# Designing a nanobody against SdpR

The target is the transcriptional repressor SdpR.

Target sequence: MRSVSLIFKALGDPTRREILRVLRERDLTPSELLERIHVTQPTLSHHLDILKRADLVEGTRKGQHILYTLNMGVFEMALEYLRTLTVQGDKNDR

Starting nanobody, numbered sequentially along the chain: QVQLQESGGGLVQAGGSLRLSCAVSGSTSSIYSMDWYRQAPGKQRELVASLKWYGSTNYADSVKGRFTITRDNAKNTVYLQMNSLKPEDTAVYYCHASSLGKRWGSPPIDYWGQGTQVTVSS

A model of the two together, with the target as the first chain:
């Protein structure tokens, strides 16, 4: 099961955050991501692997291509965790 | 999608201990809560212990201090350690998982195991 550390480590890099931003617009193949992100192909593959290990993105084979999609459930889990840190302690038995 | 298989139930004397296991398989990426419920004959199913994906736990008042929920991420397994068992702990114990969908606002998806019987004799 997912650790908090994996998710926030994956979010800590500006290139990975830009990958996530462009995937928010639509699902993209690696070739399409390379057109949008100014990195080498091996560097992109490295970042995608980190994002996949955190389950922030999912790669699905579509014919001869892999299509990358965001996993919004994992983002919602991260938001839930952050909310526990910002909520004032006025109710402890919820 | 997600499959849950409980094990470790059985017959035990009052005051004894058991450890239940729940093996988790399938698409586990959006599981935000793993829980144990129990149901005694003629009673409603009740929450016993809950474990959030970020490690926070919660317990029913009737089991606090006696039961402990834990997980082993390497084995994809959640445990319920039950100590100081009482006859009123006799029930079928169910593993439960709550999962979020990939789309914002999708309702949670609940998964249930088949259950394992725990019988505590006096």
């Amino acid at each position: 099961m997912r650790s908090v550390s994996l998710i926030f480590k994956a979010l800590g890099d500006p290139t990975r955050r830009e990958i996530l931003r462009v995937l928010r617009e639509r699902d993209l193949t690696p070739s399409e991501l390379l057109e949008r992100i100014h990195v080498t192909q091996p560097t992109l593959s490295h970042h995608l692997d980190i994002l996949k290990r955190a389950d922030l993105v999912e790669g699905t084979r579509k014919g001869q291509h892999i299509l990358y999609t965001l996993n919004m459930g994992v983002f919602e889990m991260a938001l839930e965790y952050l909310r526990t840190l910002t909520v004032q302690g006025d109710k402890n038995d919820r | 999608q997600v499959q849950l298989q409980e094990s470790g139930g059985g017959l035990v004397q009052a005051g004894g201990s058991l450890r239940l296991s729940c093996a988790v398989s399938g698409s586990t990426s959006s599981i935000y809560s793993m829980d144990w419920y129990r149901q005694a004959p003629g009673k409603q199913r009740e929450l016993v212990a809950s474990l959030k994906w970020y490690g926070s736990t919660n317990y029913a008042d009737s089991v606090k201090g006696r039961f402990t929920i834990t997980r082993d991420n390497a084995k994809n397994t959640v445990y319920l350690q039950m100590n100081s068992l009482k006859p009123e702990d006799t029930a079928v114990y169910y593993c439960h998982a709550s999962s979020l969908g990939k789309r914002w606002g999708s309702p949670p998806i609940d998964y249930w195991g088949q259950g394992t019987q725990v019988t505590v004799s006096s």

Nothing here is measured in an assay: every structure and every effect on binding is a model's prediction.

## The CDR2 contact patch and the surrounding loops

Problem: What does Y54I, in the nanobody's CDR2, do to the starting design?

Solution: The mutant is a poorer predicted binder, so the starting design remains the baseline, the best design so far. The binder's Tyr54 lies against Glu80, Tyr81 and Thr84 on a target helix, and with isoleucine the complex cannot be modelled reliably. A short, branched side chain may cover this partly polar patch less well.

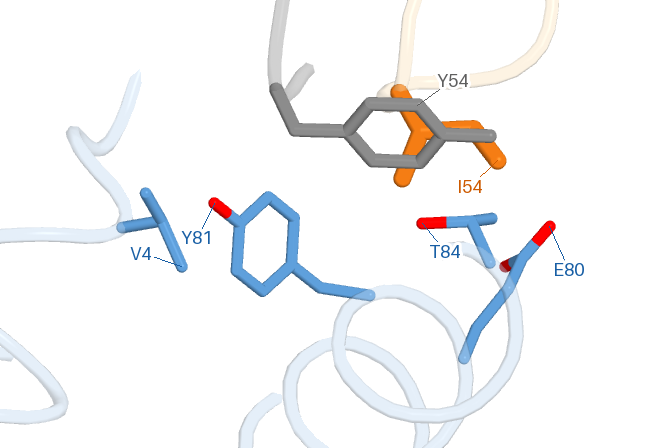
Y54I near target Glu80, Tyr81 and Thr84, with the old side chain gray, the new one orange and the target's residues blue. The close-ups each come from a single predicted structure, whose polar contacts are dashed; only those that persist from model to model count as bonds in the text.

Problem: How does Y54N fare together with G101L in CDR3?

Solution: The pair scores below the baseline and is dropped. It replaces both the Tyr54 ring and the binder's Gly101, whose backbone hydrogen-bonds to that of target Gly73. No dependable binding mode emerges. Lost packing or crowding by leucine could be responsible.

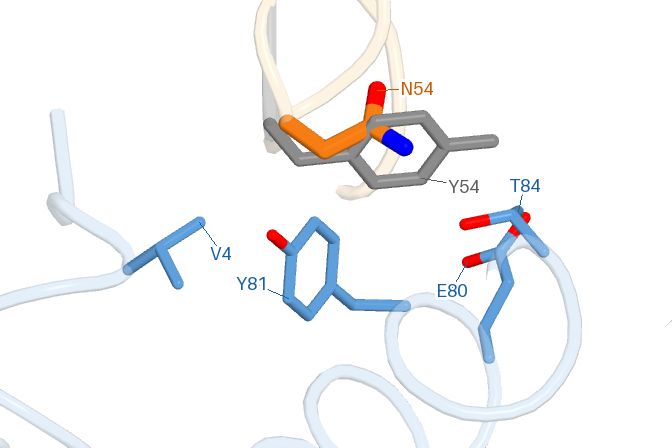
Y54N, with the mutant laid onto the earlier design's pose, near target Glu80, Tyr81 and Thr84.

Problem: What follows from S33E in CDR1 with W104R in CDR3?

Solution: This mutant is expected to be a stronger binder and becomes the baseline. Binder position 33 makes no lasting target contact with either side chain. At 104, tryptophan rests against target Glu76, whereas arginine sits near target Arg24. Two positive charges would normally repel, so the contacts do not explain the gain.

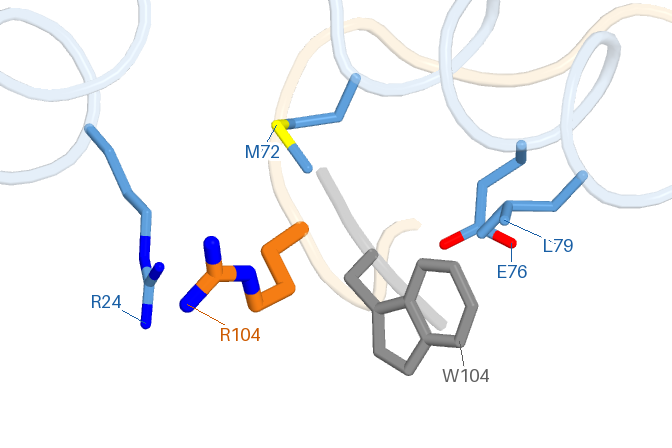
W104R beside target Arg24, Met72, Glu76 and Leu79.

Problem: What happens when S30N in CDR1 accompanies Y54Q?

Solution: The mutant scores about level with the baseline, which stays. The binder's Asn30 hydrogen-bonds to target Asn71 as serine does, while Gln54 keeps only Tyr81 of the tyrosine's partners. Elsewhere, binder Arg103 gains a salt bridge to target Asp27, but binder Ser29 and Trp53 lose hydrogen bonds and Leu100 leaves target Glu76. Gains and losses may cancel.

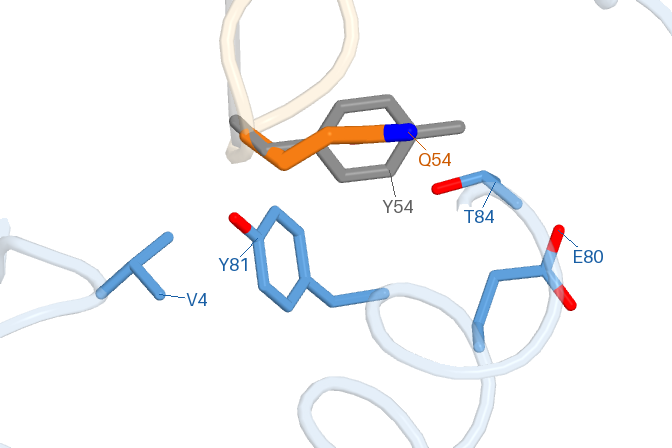
Y54Q facing target Glu80, Tyr81 and Thr84.

Problem: Does Y32F in CDR1 change the prediction?

Solution: Predicted binding is essentially unchanged, and the mutation is not kept. Either ring lies against target Met77, which suggests that the hydroxyl contributes little here.

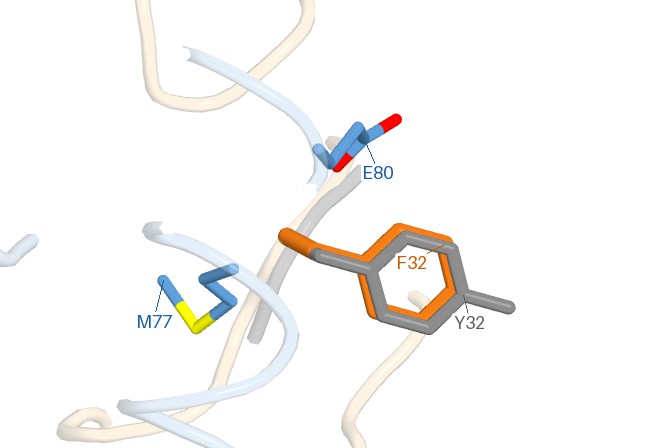
Y32F beside target Met77 and Glu80.

Problem: How does the design respond to S29V in CDR1 plus Y54F?

Solution: It becomes a far poorer predicted binder, with no trustworthy placement on the target, and the baseline stands. The binder's Ser29 touches target Asp55 and hydrogen-bonds to Asn71, a bond that valine's side chain cannot make. Phenylalanine keeps the ring at 54 but lacks the hydroxyl. Either loss of polarity might matter.

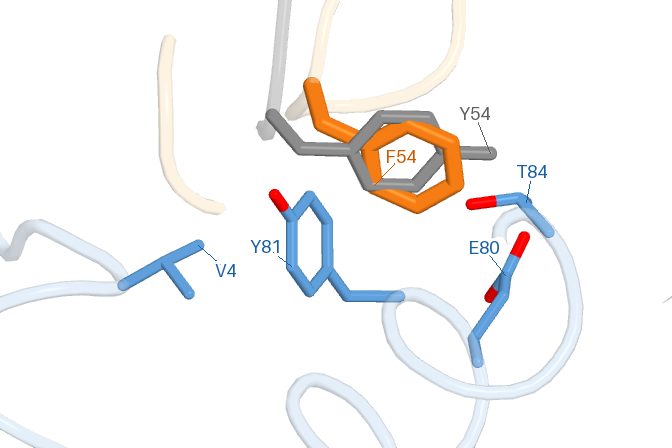
Y54F near target Val4, Glu80, Tyr81 and Thr84.

## Around target Asn71, Met77 and the N-terminus

Problem: What does Y32F do when joined by S98G in CDR3?

Solution: Together they score above the baseline, and both are carried forward. The binder's Phe32 now only grazes target Met77 and Glu80, position 98 has no stable target contact before or after, and binder Leu100 loses its contact with target Glu76. None of this explains the gain. Since Y32F alone is neutral, S98G or the combination seems responsible, perhaps by letting CDR3 take a different shape.

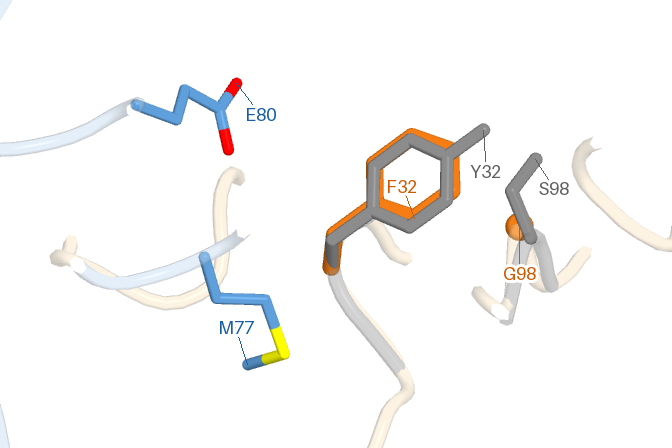
Y32F and S98G, with target Met77 and Glu80.

Problem: What is the effect of S30N by itself?

Solution: The result is a better predicted binder and the new baseline. Asn30 preserves the hydrogen bond to target Asn71, while binder Ser29 loses its own. The binder's Lys102 now lies against Asn71, and its framework residue Asn73 against target Met1. The benefit may come from this resettling around the longer polar side chain.

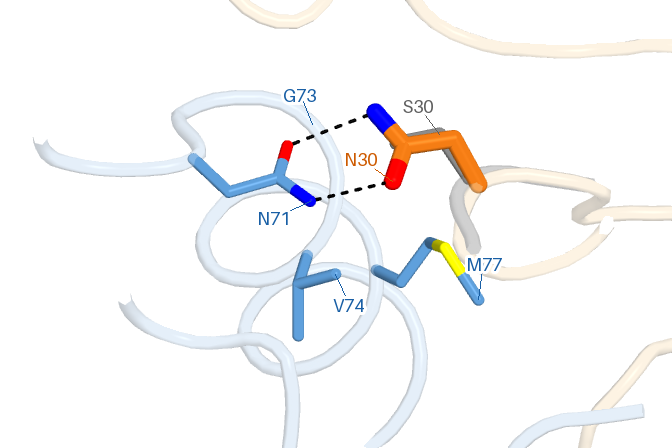
S30N among target Asn71, Gly73, Val74 and Met77.

Problem: What if the CDR2 aromatics trade places, through W53Y and Y54W?

Solution: A weaker binder is expected, and the swap is discarded. The binder's Trp53 spans target Arg2, Val4, Ile7, Met77 and Tyr81 and hydrogen-bonds to Glu80. Tyrosine reaches only Met1, Val4 and Met77, keeping a bond to the Met77 backbone but not the one to Glu80. Binder Lys52 also loses its salt bridge to Glu80. Trp54 retains the partners of Tyr54, so position 53 is the likelier cause, though it is not tested alone.

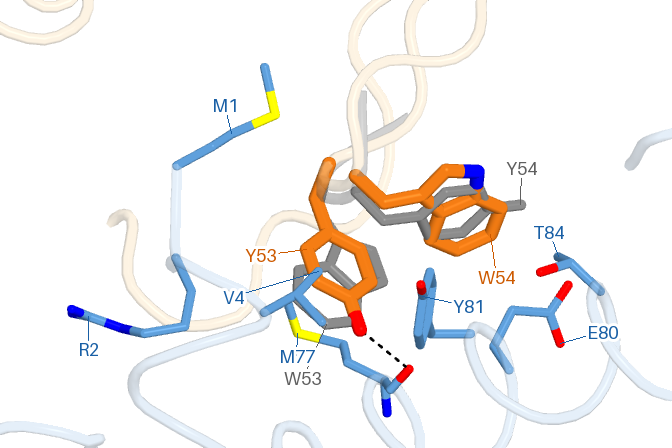
W53Y and Y54W against target Met1, Arg2, Val4, Met77, Glu80, Tyr81 and Thr84.

Problem: How does I31L in CDR1 compare with the baseline?

Solution: The two score about the same, and Ile31 stays. Both side chains merely brush target Met1 and Met77, so moving the branch point probably alters little.

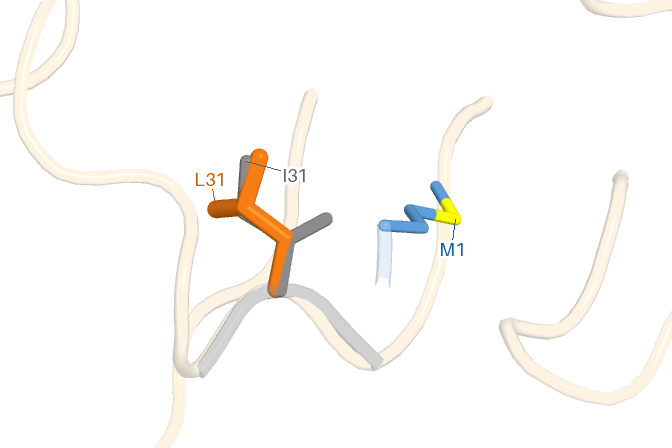
I31L next to target Met1.

## CDR3 and the other loops along the target helix

Problem: What comes of L100Y in CDR3?

Solution: The mutant scores above the baseline and replaces it. Leucine contacts target Gly73 and Glu76. Tyrosine keeps both, extends to Met77 and hydrogen-bonds to Glu80. A ring with a polar tip seems to suit this helix face, where a hydrophobic methionine lies a turn from a carboxylate. In CDR1, Ser29 gains a hydrogen bond to target Asp55 and Asn30 meets Gly73, although binder Lys102 loses contact with target Asn71.

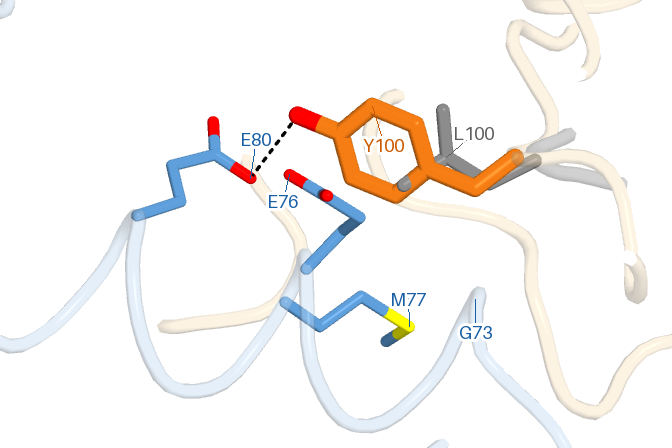
L100Y along target Gly73, Glu76, Met77 and Glu80.

Problem: Where do N30Y and Y100D together leave the design?

Solution: It is expected to be a much weaker binder, and neither mutation is kept. The model cannot place this mutant with confidence. Aspartate removes the binder's ring at 100 and would bring negative charge toward target Glu76 and Glu80, while a rigid tyrosine at 30 may fit poorly beside target Asn71 and Gly73. The two effects cannot be separated.

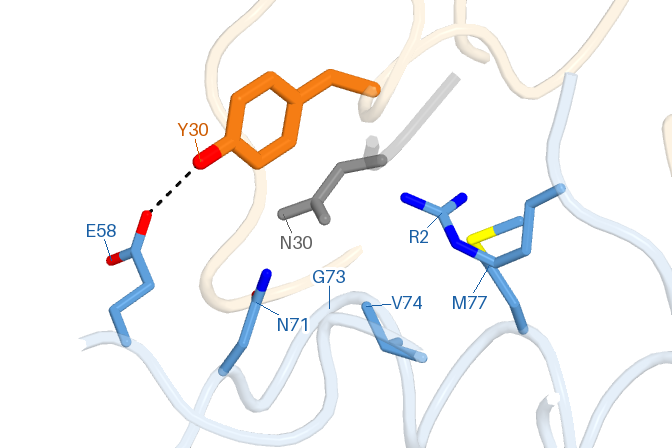
N30Y near target Glu58, Asn71, Gly73 and Val74.

Problem: And what about N30R with Y54W?

Solution: This is a comparable predicted binder, so the baseline holds. The binder's Arg30 keeps the hydrogen bond to target Asn71 and adds a salt bridge to Glu58, and Trp54 covers the same helix residues as tyrosine. However, binder Trp53 loses its contact with target Arg2 and its bond to Glu80, which may offset the new charge pair.

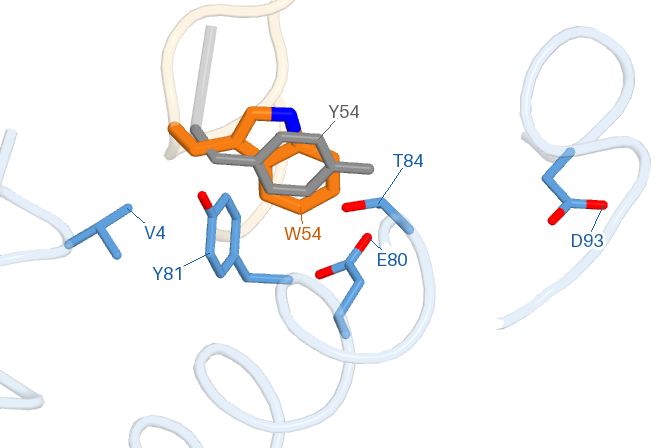
Y54W facing target Glu80, Tyr81, Thr84 and Asp93.

Problem: How does Y100Q affect predicted binding?

Solution: It makes little difference, and Tyr100 is retained. Glutamine still lies against target Gly73 and Glu76 but gives up Met77 and the Glu80 hydrogen bond. The binder's Phe32 settles onto Met77, possibly compensating. The tyrosine's extra contacts therefore appear dispensable when a neutral polar side chain takes its place.

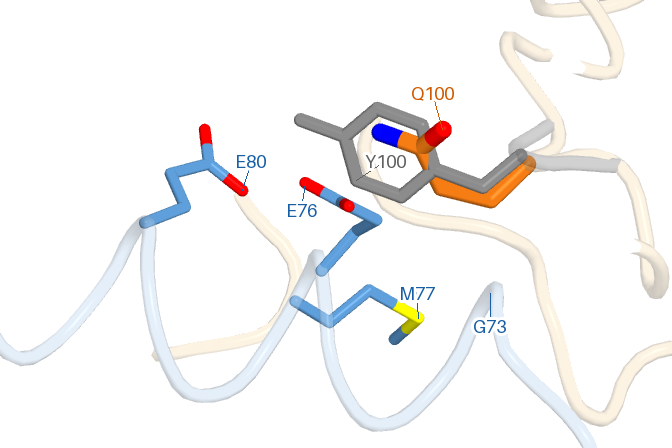
Y100Q beside target Gly73, Glu76, Met77 and Glu80.

Problem: What does Y54N do as a single mutation?

Solution: The mutant scores far below the baseline and is set aside. The binder's Asn54 only just reaches target Thr84 and loses Glu80 and Tyr81. Its neighbors suffer too: Lys52 and Trp53 lose their bonds to Glu80, and Trp53 leaves target Arg2. A new salt bridge from binder Arg103 to target Asp27 does not make up for this. Position 54 seems to need enough reach to meet Tyr81 and steady CDR2.

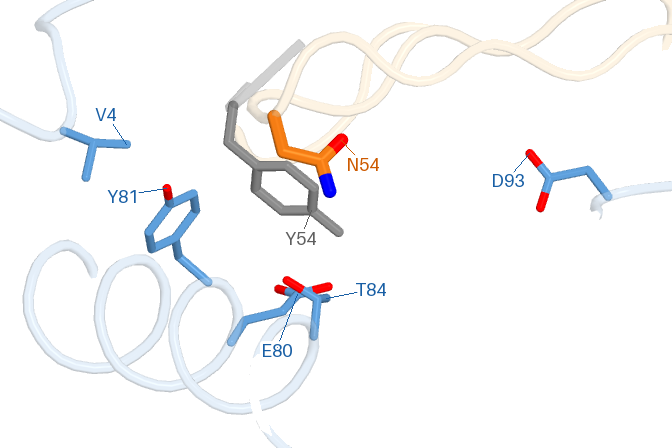
Y54N opposite target Glu80, Tyr81 and Thr84.

Problem: What results from the reversion F32Y combined with I109E in CDR3?

Solution: Binding is expected to be about as strong, and the baseline is unchanged. Either ring at binder position 32 only skims target Met77 and Glu80, and neither side chain at 109 holds a target contact. The salt bridge from binder Arg103 to target Asp27 appears again without evident benefit.

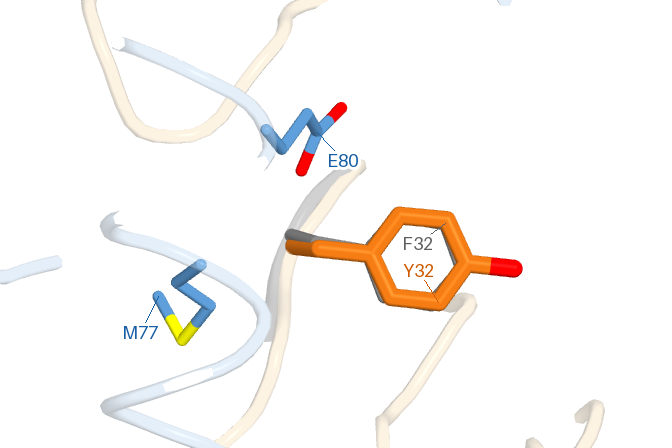
F32Y near target Met77 and Glu80.

## What SdpR wants from a binder

The best design is the baseline established by L100Y, carrying S30N, Y32F, S33E, S98G, L100Y and W104R. It is a far better predicted binder than the starting nanobody, and its interface is modelled with moderate confidence.

Final sequence: QVQLQESGGGLVQAGGSLRLSCAVSGSTSNIFEMDWYRQAPGKQRELVASLKWYGSTNYADSVKGRFTITRDNAKNTVYLQMNSLKPEDTAVYYCHAGSYGKRRGSPPIDYWGQGTQVTVSS

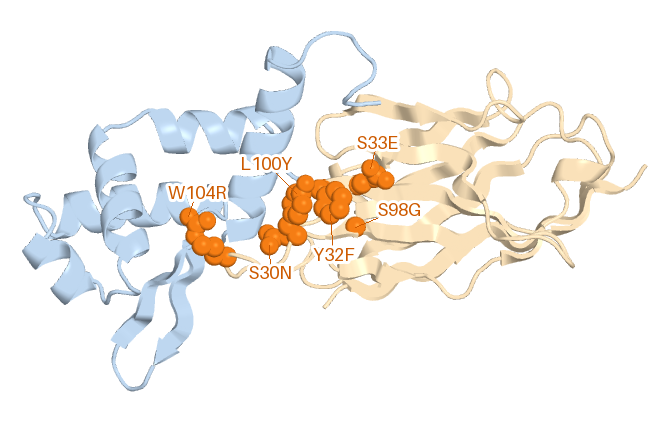
The whole final complex, with the target pale blue, the binder pale orange and the side chains that differ from the start as orange spheres.

The predictions favor a CDR2 that fits closely around target Glu80 and Tyr81. The binder's Lys52 supplies a positive charge, Trp53 bridges the target's N-terminal segment and the Met77 helix, and Tyr54 covers that helix as far as Thr84. Tryptophan and glutamine at 54 can be tolerated, though both are seen only alongside other mutations.

In CDR1, they favor hydrogen-bonding side chains: Ser29 toward target Asp55, and asparagine over serine at 30 toward Asn71. In CDR3, tyrosine at 100 scores above leucine, with glutamine about its equal. The binder's Gly101 and Lys102 pair with the target backbone at Gly73 and Met72, and Lys102 forms a salt bridge with Glu58. The pairs S33E with W104R and Y32F with S98G also help, for reasons the contacts leave open.

The predictions disfavor isoleucine or asparagine at binder position 54 and the exchange of the CDR2 aromatics. They also strongly disfavor S29V with Y54F and N30Y with Y100D, which argues for caution in stripping interface hydroxyls or placing an acid beside the target's Glu76 and Glu80.